# Side-chain swaps in a nanobody against arsenate reductase

The target is arsenate reductase from the Rhizobium/Agrobacterium group, and the binder is a nanobody (VHH).

Target sequence: MSVMIYHNNRCSTSRAVLDIIREAGIEPIINDYMKTPPSHEEMLALLLAMDMSPRQLLRTKERVYLSLNLDDEKKTDREIIDAMLAHPELIERPIVVTEKGIKVCRPKTRVLELL

Starting nanobody: QVQLQESGGGLVQAGGSLRLSCTTSGFTFFKYVMSWFRQAPGEEREFVGAISWRSRSTDYADSVEGRFTISRDNAKNTFYLQMNSLKTEDTAVYYCARLSLGKSNARDPRYVDVWGQGTQVTVSS

The predicted pose of the binder on its target:
Amino acid sequence: MSVMIYHNNRCSTSRAVLDIIREAGIEPIINDYMKTPPSHEEMLALLLAMDMSPRQLLRTKERVYLSLNLDDEKKTDREIIDAMLAHPELIERPIVVTEKGIKVCRPKTRVLELL
Amino acid sequence: QVQLQESGGGLVQAGGSLRLSCTTSGFTFFKYVMSWFRQAPGEEREFVGAISWRSRSTDYADSVEGRFTISRDNAKNTFYLQMNSLKTEDTAVYYCARLSLGKSNARDPRYVDVWGQGTQVTVSS
Repeated sequence: MSVMIYHNNRCSTSRAVLDIIREAGIEPIINDYMKTPPSHEEMLALLLAMDMSPRQLLRTKERVYLSLNLDDEKKTDREIIDAMLAHPELIERPIVVTEKGIKVCRPKTRVLELL
Repeated sequence: QVQLQESGGGLVQAGGSLRLSCTTSGFTFFKYVMSWFRQAPGEEREFVGAISWRSRSTDYADSVEGRFTISRDNAKNTFYLQMNSLKTEDTAVYYCARLSLGKSNARDPRYVDVWGQGTQVTVSS
């Protein structure tokens, strides 16, 4: 079974989900999206496969969320995506990709639906 | 048995509009990303656009963005392509397609697990 995780090692949920995958006997492909952000095409593909709008993937607790006024509902989907690509901490994590689907694994036990 | 059946194709003048429908049966429609592809004679199948399960996101080929609109009605198990401002280069057989679960690249025809039979769209000058 091929598994990829969009992983942030400074995030406890991301680490916990990675541990669950490894405890299942799987070594996943680690996507370090904080260093190498997704392309626009990759982001659109993820949103499509997860059935999410850009705002649903947006982390509203980040300082940059307020400094860029992302709470303004007049911001377009393109503007929200552009902000996430420029500031990858805005992207909700972890995202796990398997043959069974693609999900943001919050709570961490959602990863079990994919394994 | 999984079935995808396209309808609504035909002959239309350039600048005109046409609406394609894809009626589906035999599967849980609202669990799948659905896509439109098209194929002109002698060409490979080309991605047109895709829509997520509950229409929360869409993706369109650059060549049709702004002119074509994809929608779905999960209560009717039906998926639509509204084509406006049609051009002669839009002439093709249009295919309804179901993306395999767990695939993110709706633009890659290798990740389609069910195809419809196709409906012809012909745009005259």

The site centres on a target helix bearing Leu44, Ala45, Leu47, Leu48 and Ala49, followed by a loop containing Asp51 and Met52. A hydrophobic surface thus lies beside a negative charge.

The starting nanobody engages it mainly through CDR2, the second of its three recognition loops. Binder Ala50 and Ser52 rest against target Leu48, binder Ser57 meets the end of the helix, and binder Ser52, Trp53, Arg54 and Arg56 gather around target Asp51. From CDR3, Ser104 reaches target Ala45. Numbering is sequential along each chain and follows no antibody scheme.

All structures and effects here come from comparing computed models, and none is measured. Each design is judged against the template, meaning the best design up to that point.

## R56D

With R56D in place, predicted binding falls steeply. In the template, Arg56 of CDR2 lies against target Asp51 and Met52, whereas the variant has no reliable placement on the target. The swap shortens the side chain and brings a negative charge close to another, so lost packing and repulsion are both plausible causes.

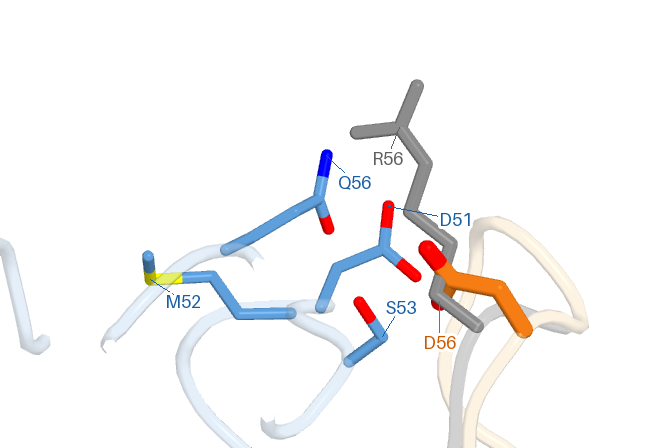
R56D overlaid on the template's pose, with the old side chain gray, the new one orange, and target Asp51, Met52, Ser53 and Gln56 blue. Here and below, any dashes link polar atoms that lie close in one sampled model; the description keeps to bonds found in a majority of the models.

## S52E

Set against the template, the S52E design is far inferior in predicted binding. Binder Ser52 fits against target Leu48 and Asp51 and hydrogen-bonds to the aspartate. With glutamate, no convincing complex emerges. A longer, acidic side chain probably suits neither the available space nor the neighbouring carboxylate.

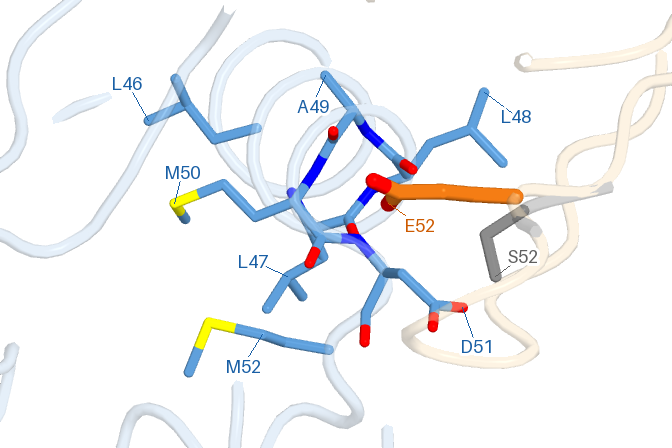
S52E overlaid on the template's pose, beside target residues Leu46 through Met52.

## S55T

S55T pushes modelled binding sharply downward. Ser55 of CDR2 only grazes target Asp51, yet threonine leaves the binding arrangement uncertain. So faint a contact does not explain the loss, although a branched side chain might disturb the shape of the loop.

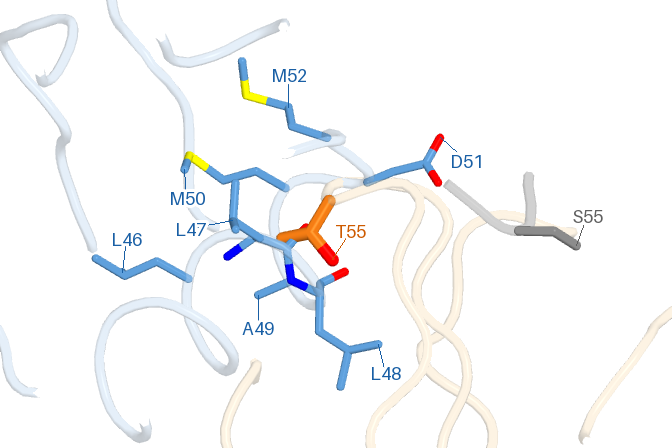
S55T superimposed on the template's pose, with target Leu46 through Met52.

## R54W

With R54W in place, computed binding drops a long way. Binder Arg54 holds target Asp51 through packing, a backbone hydrogen bond and a salt bridge. The tryptophan design cannot be positioned with confidence. It gives up the complementary charge and adds a rigid ring, and either could be responsible.

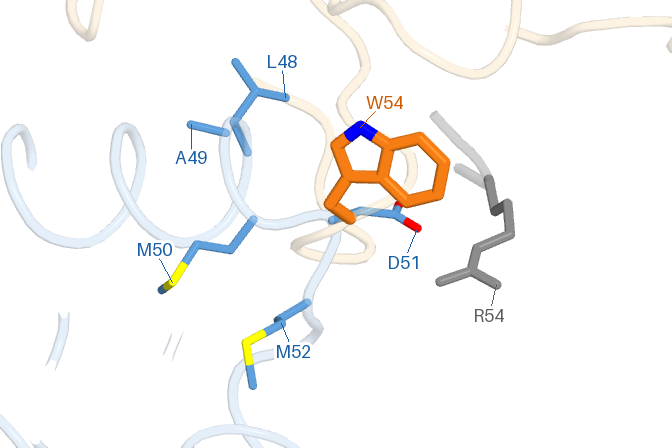
R54W laid onto the template's pose, near target Leu48 through Met52.

## V33M

The V33M design is about indistinguishable from the template in predicted binding. Val33 of CDR1 brushes target Leu48 and Ala49, while the longer methionine packs against Leu48. The closer hydrophobic contact brings no clear benefit, perhaps because ordering a flexible side chain has its own cost. Valine stays.

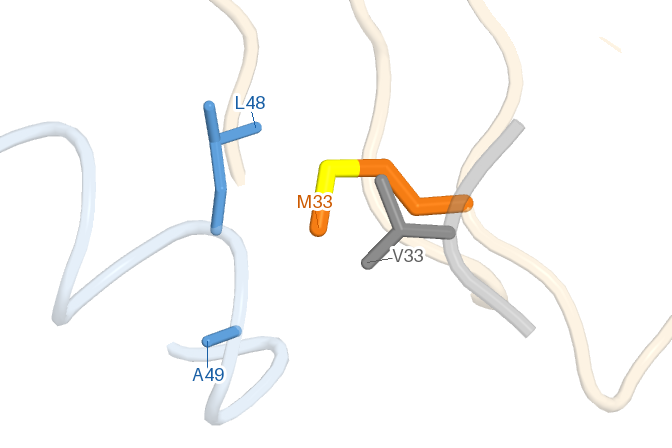
V33M beside target Leu48 and Ala49.

## R56G

R56G drives expected binding far downward. Glycine removes the side chain that lies along target Asp51 and Met52, and the model finds no dependable pose. No acid is introduced this time, so repulsion cannot account for every loss at this position. Missing packing or a looser loop is the likelier cause here, and the starting nanobody remains the template.

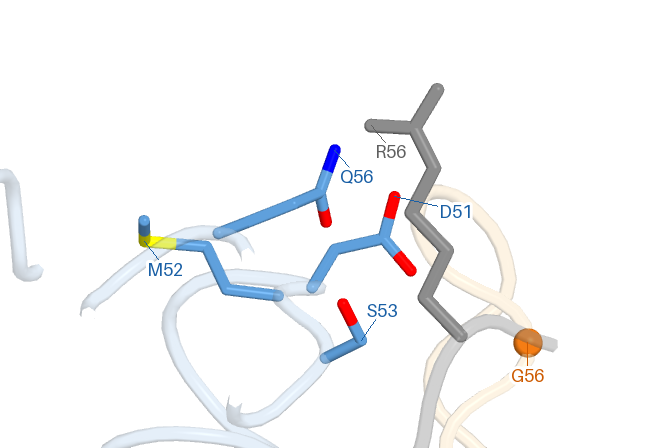
R56G overlaid on the template's pose, with target Asp51, Met52, Ser53 and Gln56.

## W53S

With W53S in place, predicted binding rises greatly. Binder Trp53 presses against target Asp51, whereas serine only skims it, and binder Arg56 gains a backbone hydrogen bond to that aspartate. Removing the bulky ring may let CDR2 settle into a better geometry around the charge. A side chain can evidently make contact and still be a burden. This design becomes the template.

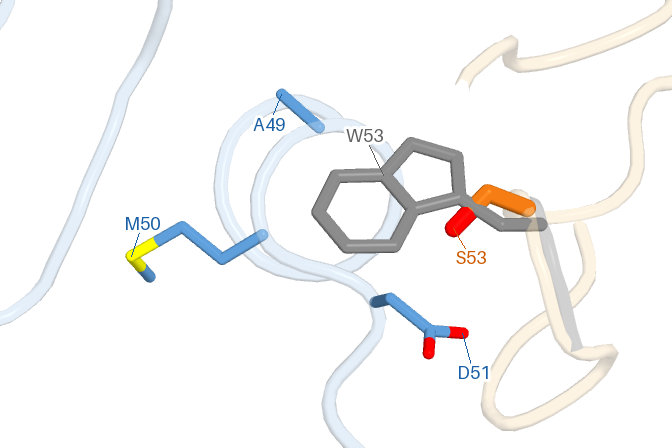
W53S next to target Ala49, Met50 and Asp51.

## S104P

Compared with the new template, the S104P design shows much the same modelled binding. Ser104 of CDR3 rests on target Ala45, and proline rests on target Ile102 instead. One small contact appears to substitute for another, and the swap is not kept.

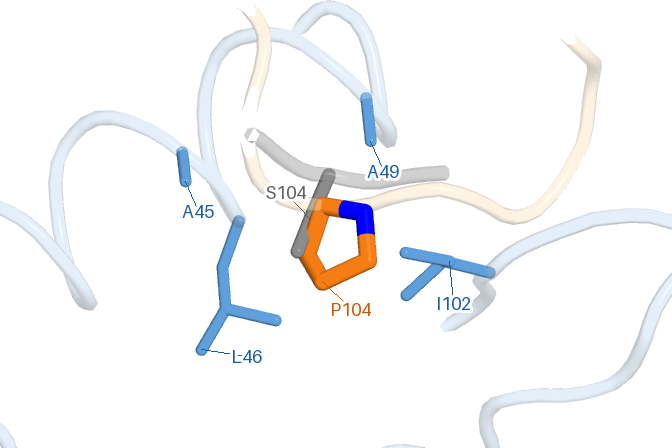
S104P among target Ala45, Leu46, Ala49 and Ile102.

## R56H

R56H moves predicted binding essentially nowhere. In the current template, binder Arg56 packs against target Asp51 and Met52 and makes both a backbone hydrogen bond and a salt bridge to Asp51. Histidine preserves the packing and the backbone bond, and replaces the salt bridge with hydrogen bonds to the aspartate's side chain and backbone.

Together with the aspartate and glycine designs, made on the earlier template, this suggests that packing and hydrogen bonding matter more here than a full positive charge. Arginine is retained.

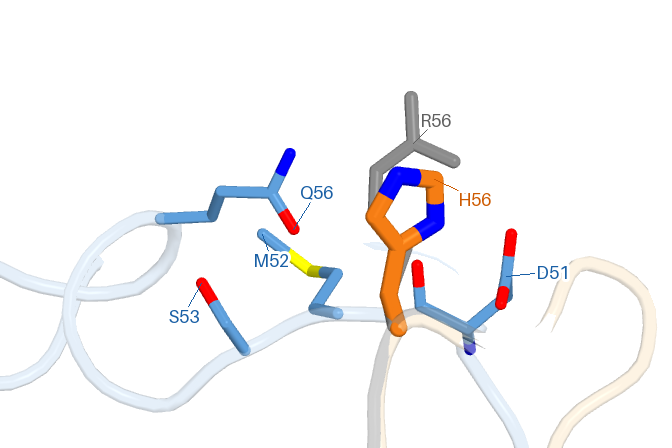
R56H with target Asp51, Met52, Ser53 and Gln56.

## K103L

With K103L in place, computed binding stays about level. Lys103 of CDR3 has only a glancing contact with target Ala49. Leucine reaches Val97 on a target strand, but binder Ser104 loses its contact with target Ala45. The gain and loss may cancel, and the template is unchanged.

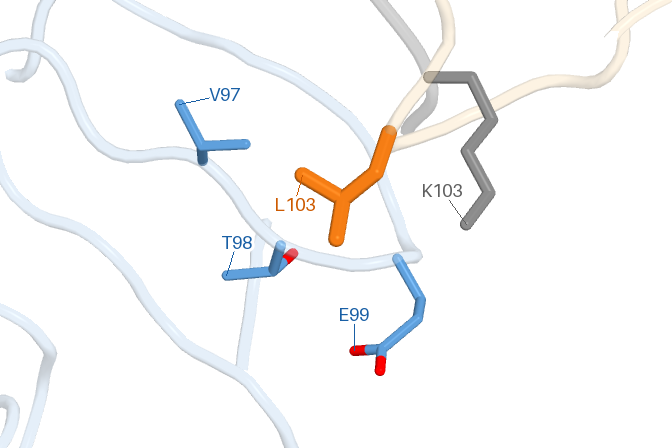
K103L near target Val97, Thr98 and Glu99.

## A50L

Set against the template, the A50L design is much weaker in predicted binding. Ala50 of CDR2 lightly touches target Leu48 in this template, and leucine yields no trustworthy complex. A light contact need not mean spare room: the larger side chain probably crowds the target leucine or nearby binder residues.

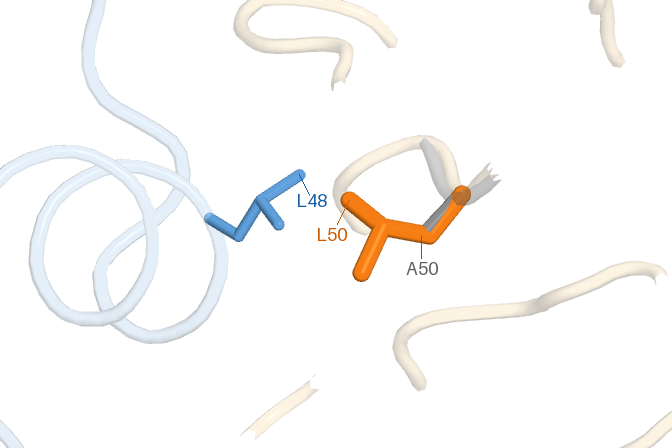
A50L superimposed on the template's pose, opposite target Leu48.

## S52W

S52W sends modelled binding steeply downward. Tryptophan removes the small hydroxyl-bearing side chain that fits against target Leu48 and hydrogen-bonds to target Asp51, and the pose becomes uncertain. Since an acidic and a neutral replacement both fare badly, the position seems to depend on small size, the hydroxyl, or both.

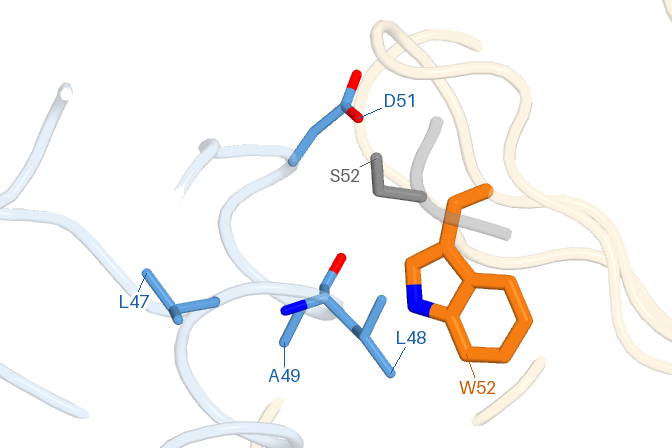
S52W with target Leu47, Leu48, Ala49 and Asp51.

## A50W

With A50W in place, expected binding falls heavily. An indole ring replaces the binder methyl group next to target Leu48, and the nanobody no longer has a well-defined placement. As with leucine, the likely difficulty is bulk, even though the side chain is hydrophobic like the surface it faces.

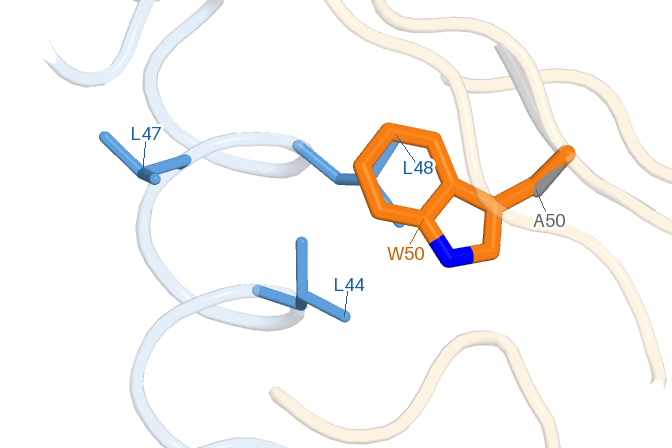
A50W laid onto the template's pose, facing target Leu44, Leu47 and Leu48.

## S57F

The S57F design proves superior to the template in predicted binding. Binder Ser57 touches target Leu47 and hydrogen-bonds to the backbone of target Leu47, Leu48 and Met52. Phenylalanine gives up those bonds and spreads across target Leu44, Leu47, Leu48, Pro54 and Ile81.

These residues form a nonpolar patch well suited to an aromatic ring, and burying it plausibly outweighs the lost hydrogen bonds. S57F joins W53S in the template.

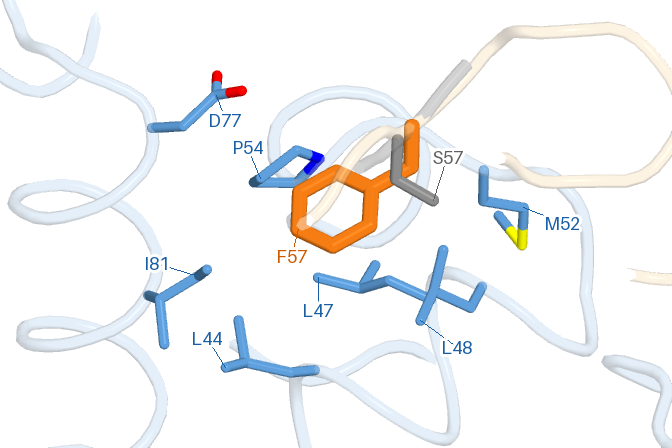
S57F among target Leu44, Leu47, Leu48, Met52, Pro54, Asp77 and Ile81.

## K103A

K103A pushes predicted binding upward. Binder Lys103 has no persistent partner on the target in this template, and alanine only brushes target Ala45 and Ile102. The larger changes lie elsewhere. Binder Asp59 now packs against target Leu44, and binder Leu101 against target Lys100. Meanwhile binder Ser55 loses a backbone hydrogen bond to target Asp51, and binder Ser104 leaves target Ala45.

Trimming the lysine may let the loops reseat, though these mixed changes do not establish a single cause. K103A is carried forward.

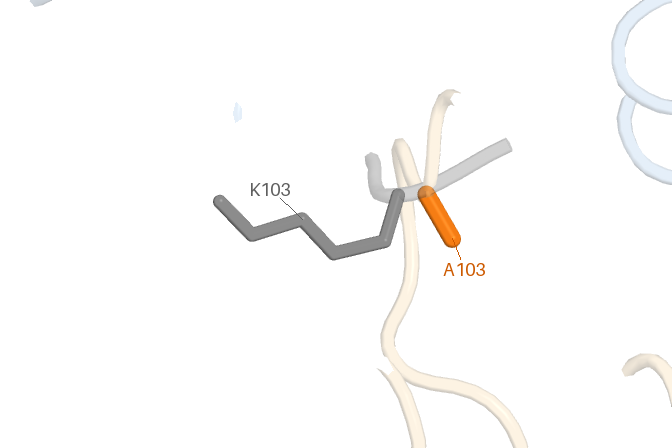
K103A in close-up, with no target residue near enough to be drawn.

## R107F

With R107F in place, modelled binding holds roughly steady. Arg107 of CDR3 just reaches target Glu41 and Leu44, and phenylalanine packs against both. Better contact with the leucine may be offset by the loss of a positive charge near the glutamate. The template keeps arginine.

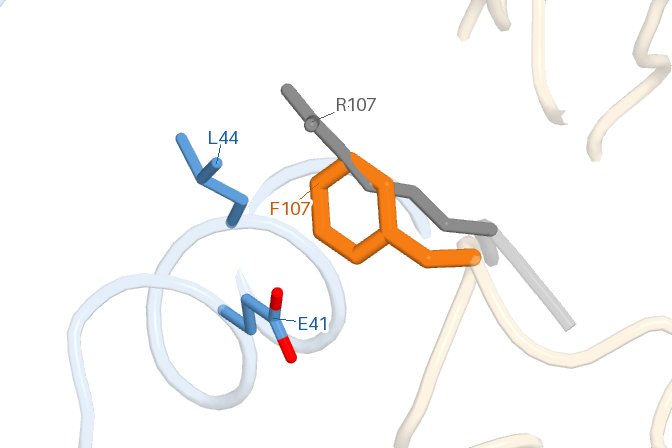
R107F beside target Glu41 and Leu44.

## A50W in the presence of S57F and K103A

Set against the current template, the A50W design is again far inferior in predicted binding. Binder Ala50 now sits snugly against target Leu48, and tryptophan once more gives no credible pose. The intervening swaps apparently open no room for a large ring, so alanine stays.

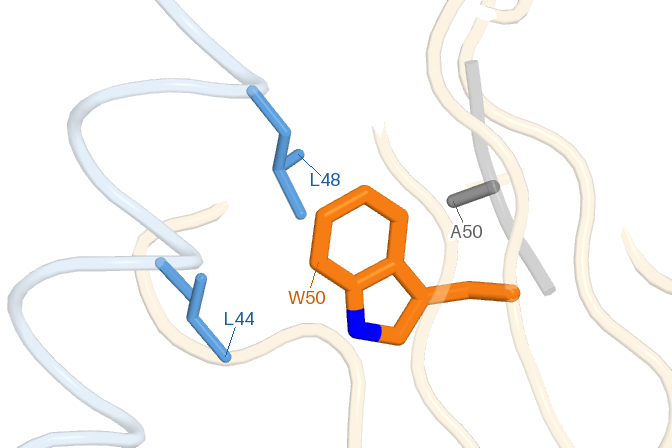
A50W with target Leu44 and Leu48.

## The resulting nanobody

The best design overall carries W53S, S57F and K103A. Its predicted binding is far better than that of the starting nanobody, and its interface is modelled with confidence.

Final sequence: QVQLQESGGGLVQAGGSLRLSCTTSGFTFFKYVMSWFRQAPGEEREFVGAISSRSRFTDYADSVEGRFTISRDNAKNTFYLQMNSLKTEDTAVYYCARLSLGASNARDPRYVDVWGQGTQVTVSS

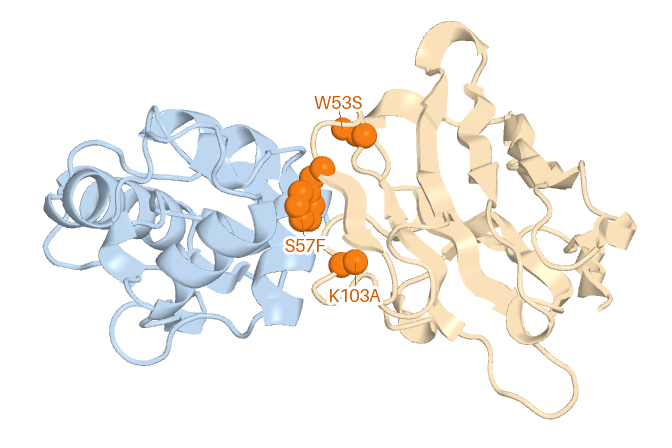
The whole final complex, with the target pale blue, the binder pale orange, and the side chains changed by W53S, S57F and K103A as orange spheres.

## What this target asks of a binder

The predictions favor a CDR2 that serves two neighbouring features. The first is target Asp51, which calls for hydrogen-bond donors. Binder Ser52 supplies a small hydroxyl, Arg54 a backbone hydrogen bond, and Arg56 a backbone bond and a salt bridge, along with packing against target Met52. Histidine serves about as well at binder position 56. In the same loop, serine is strongly preferred to tryptophan at 53 and to threonine at 55.

The second is the hydrophobic surface around target Leu48. The models favor phenylalanine at binder position 57, covering that leucine together with target Leu44, Leu47, Pro54 and Ile81, and a small alanine at binder position 50. Binder Val33 and Asp59 complete the packing on the helix, while binder Leu101 reaches target Lys100. In CDR3, alanine is preferred to lysine at 103.

The swaps to avoid, by these predictions, lie in the binder's CDR2: bulk at 50 or 52, an acid at 52 or 56, tryptophan at 54, threonine at 55 and glycine at 56. Extra hydrophobic contact from binder positions 33, 103 or 107 makes little difference. A large nonpolar side chain appears to pay only where the target offers both a matching surface and room to receive it.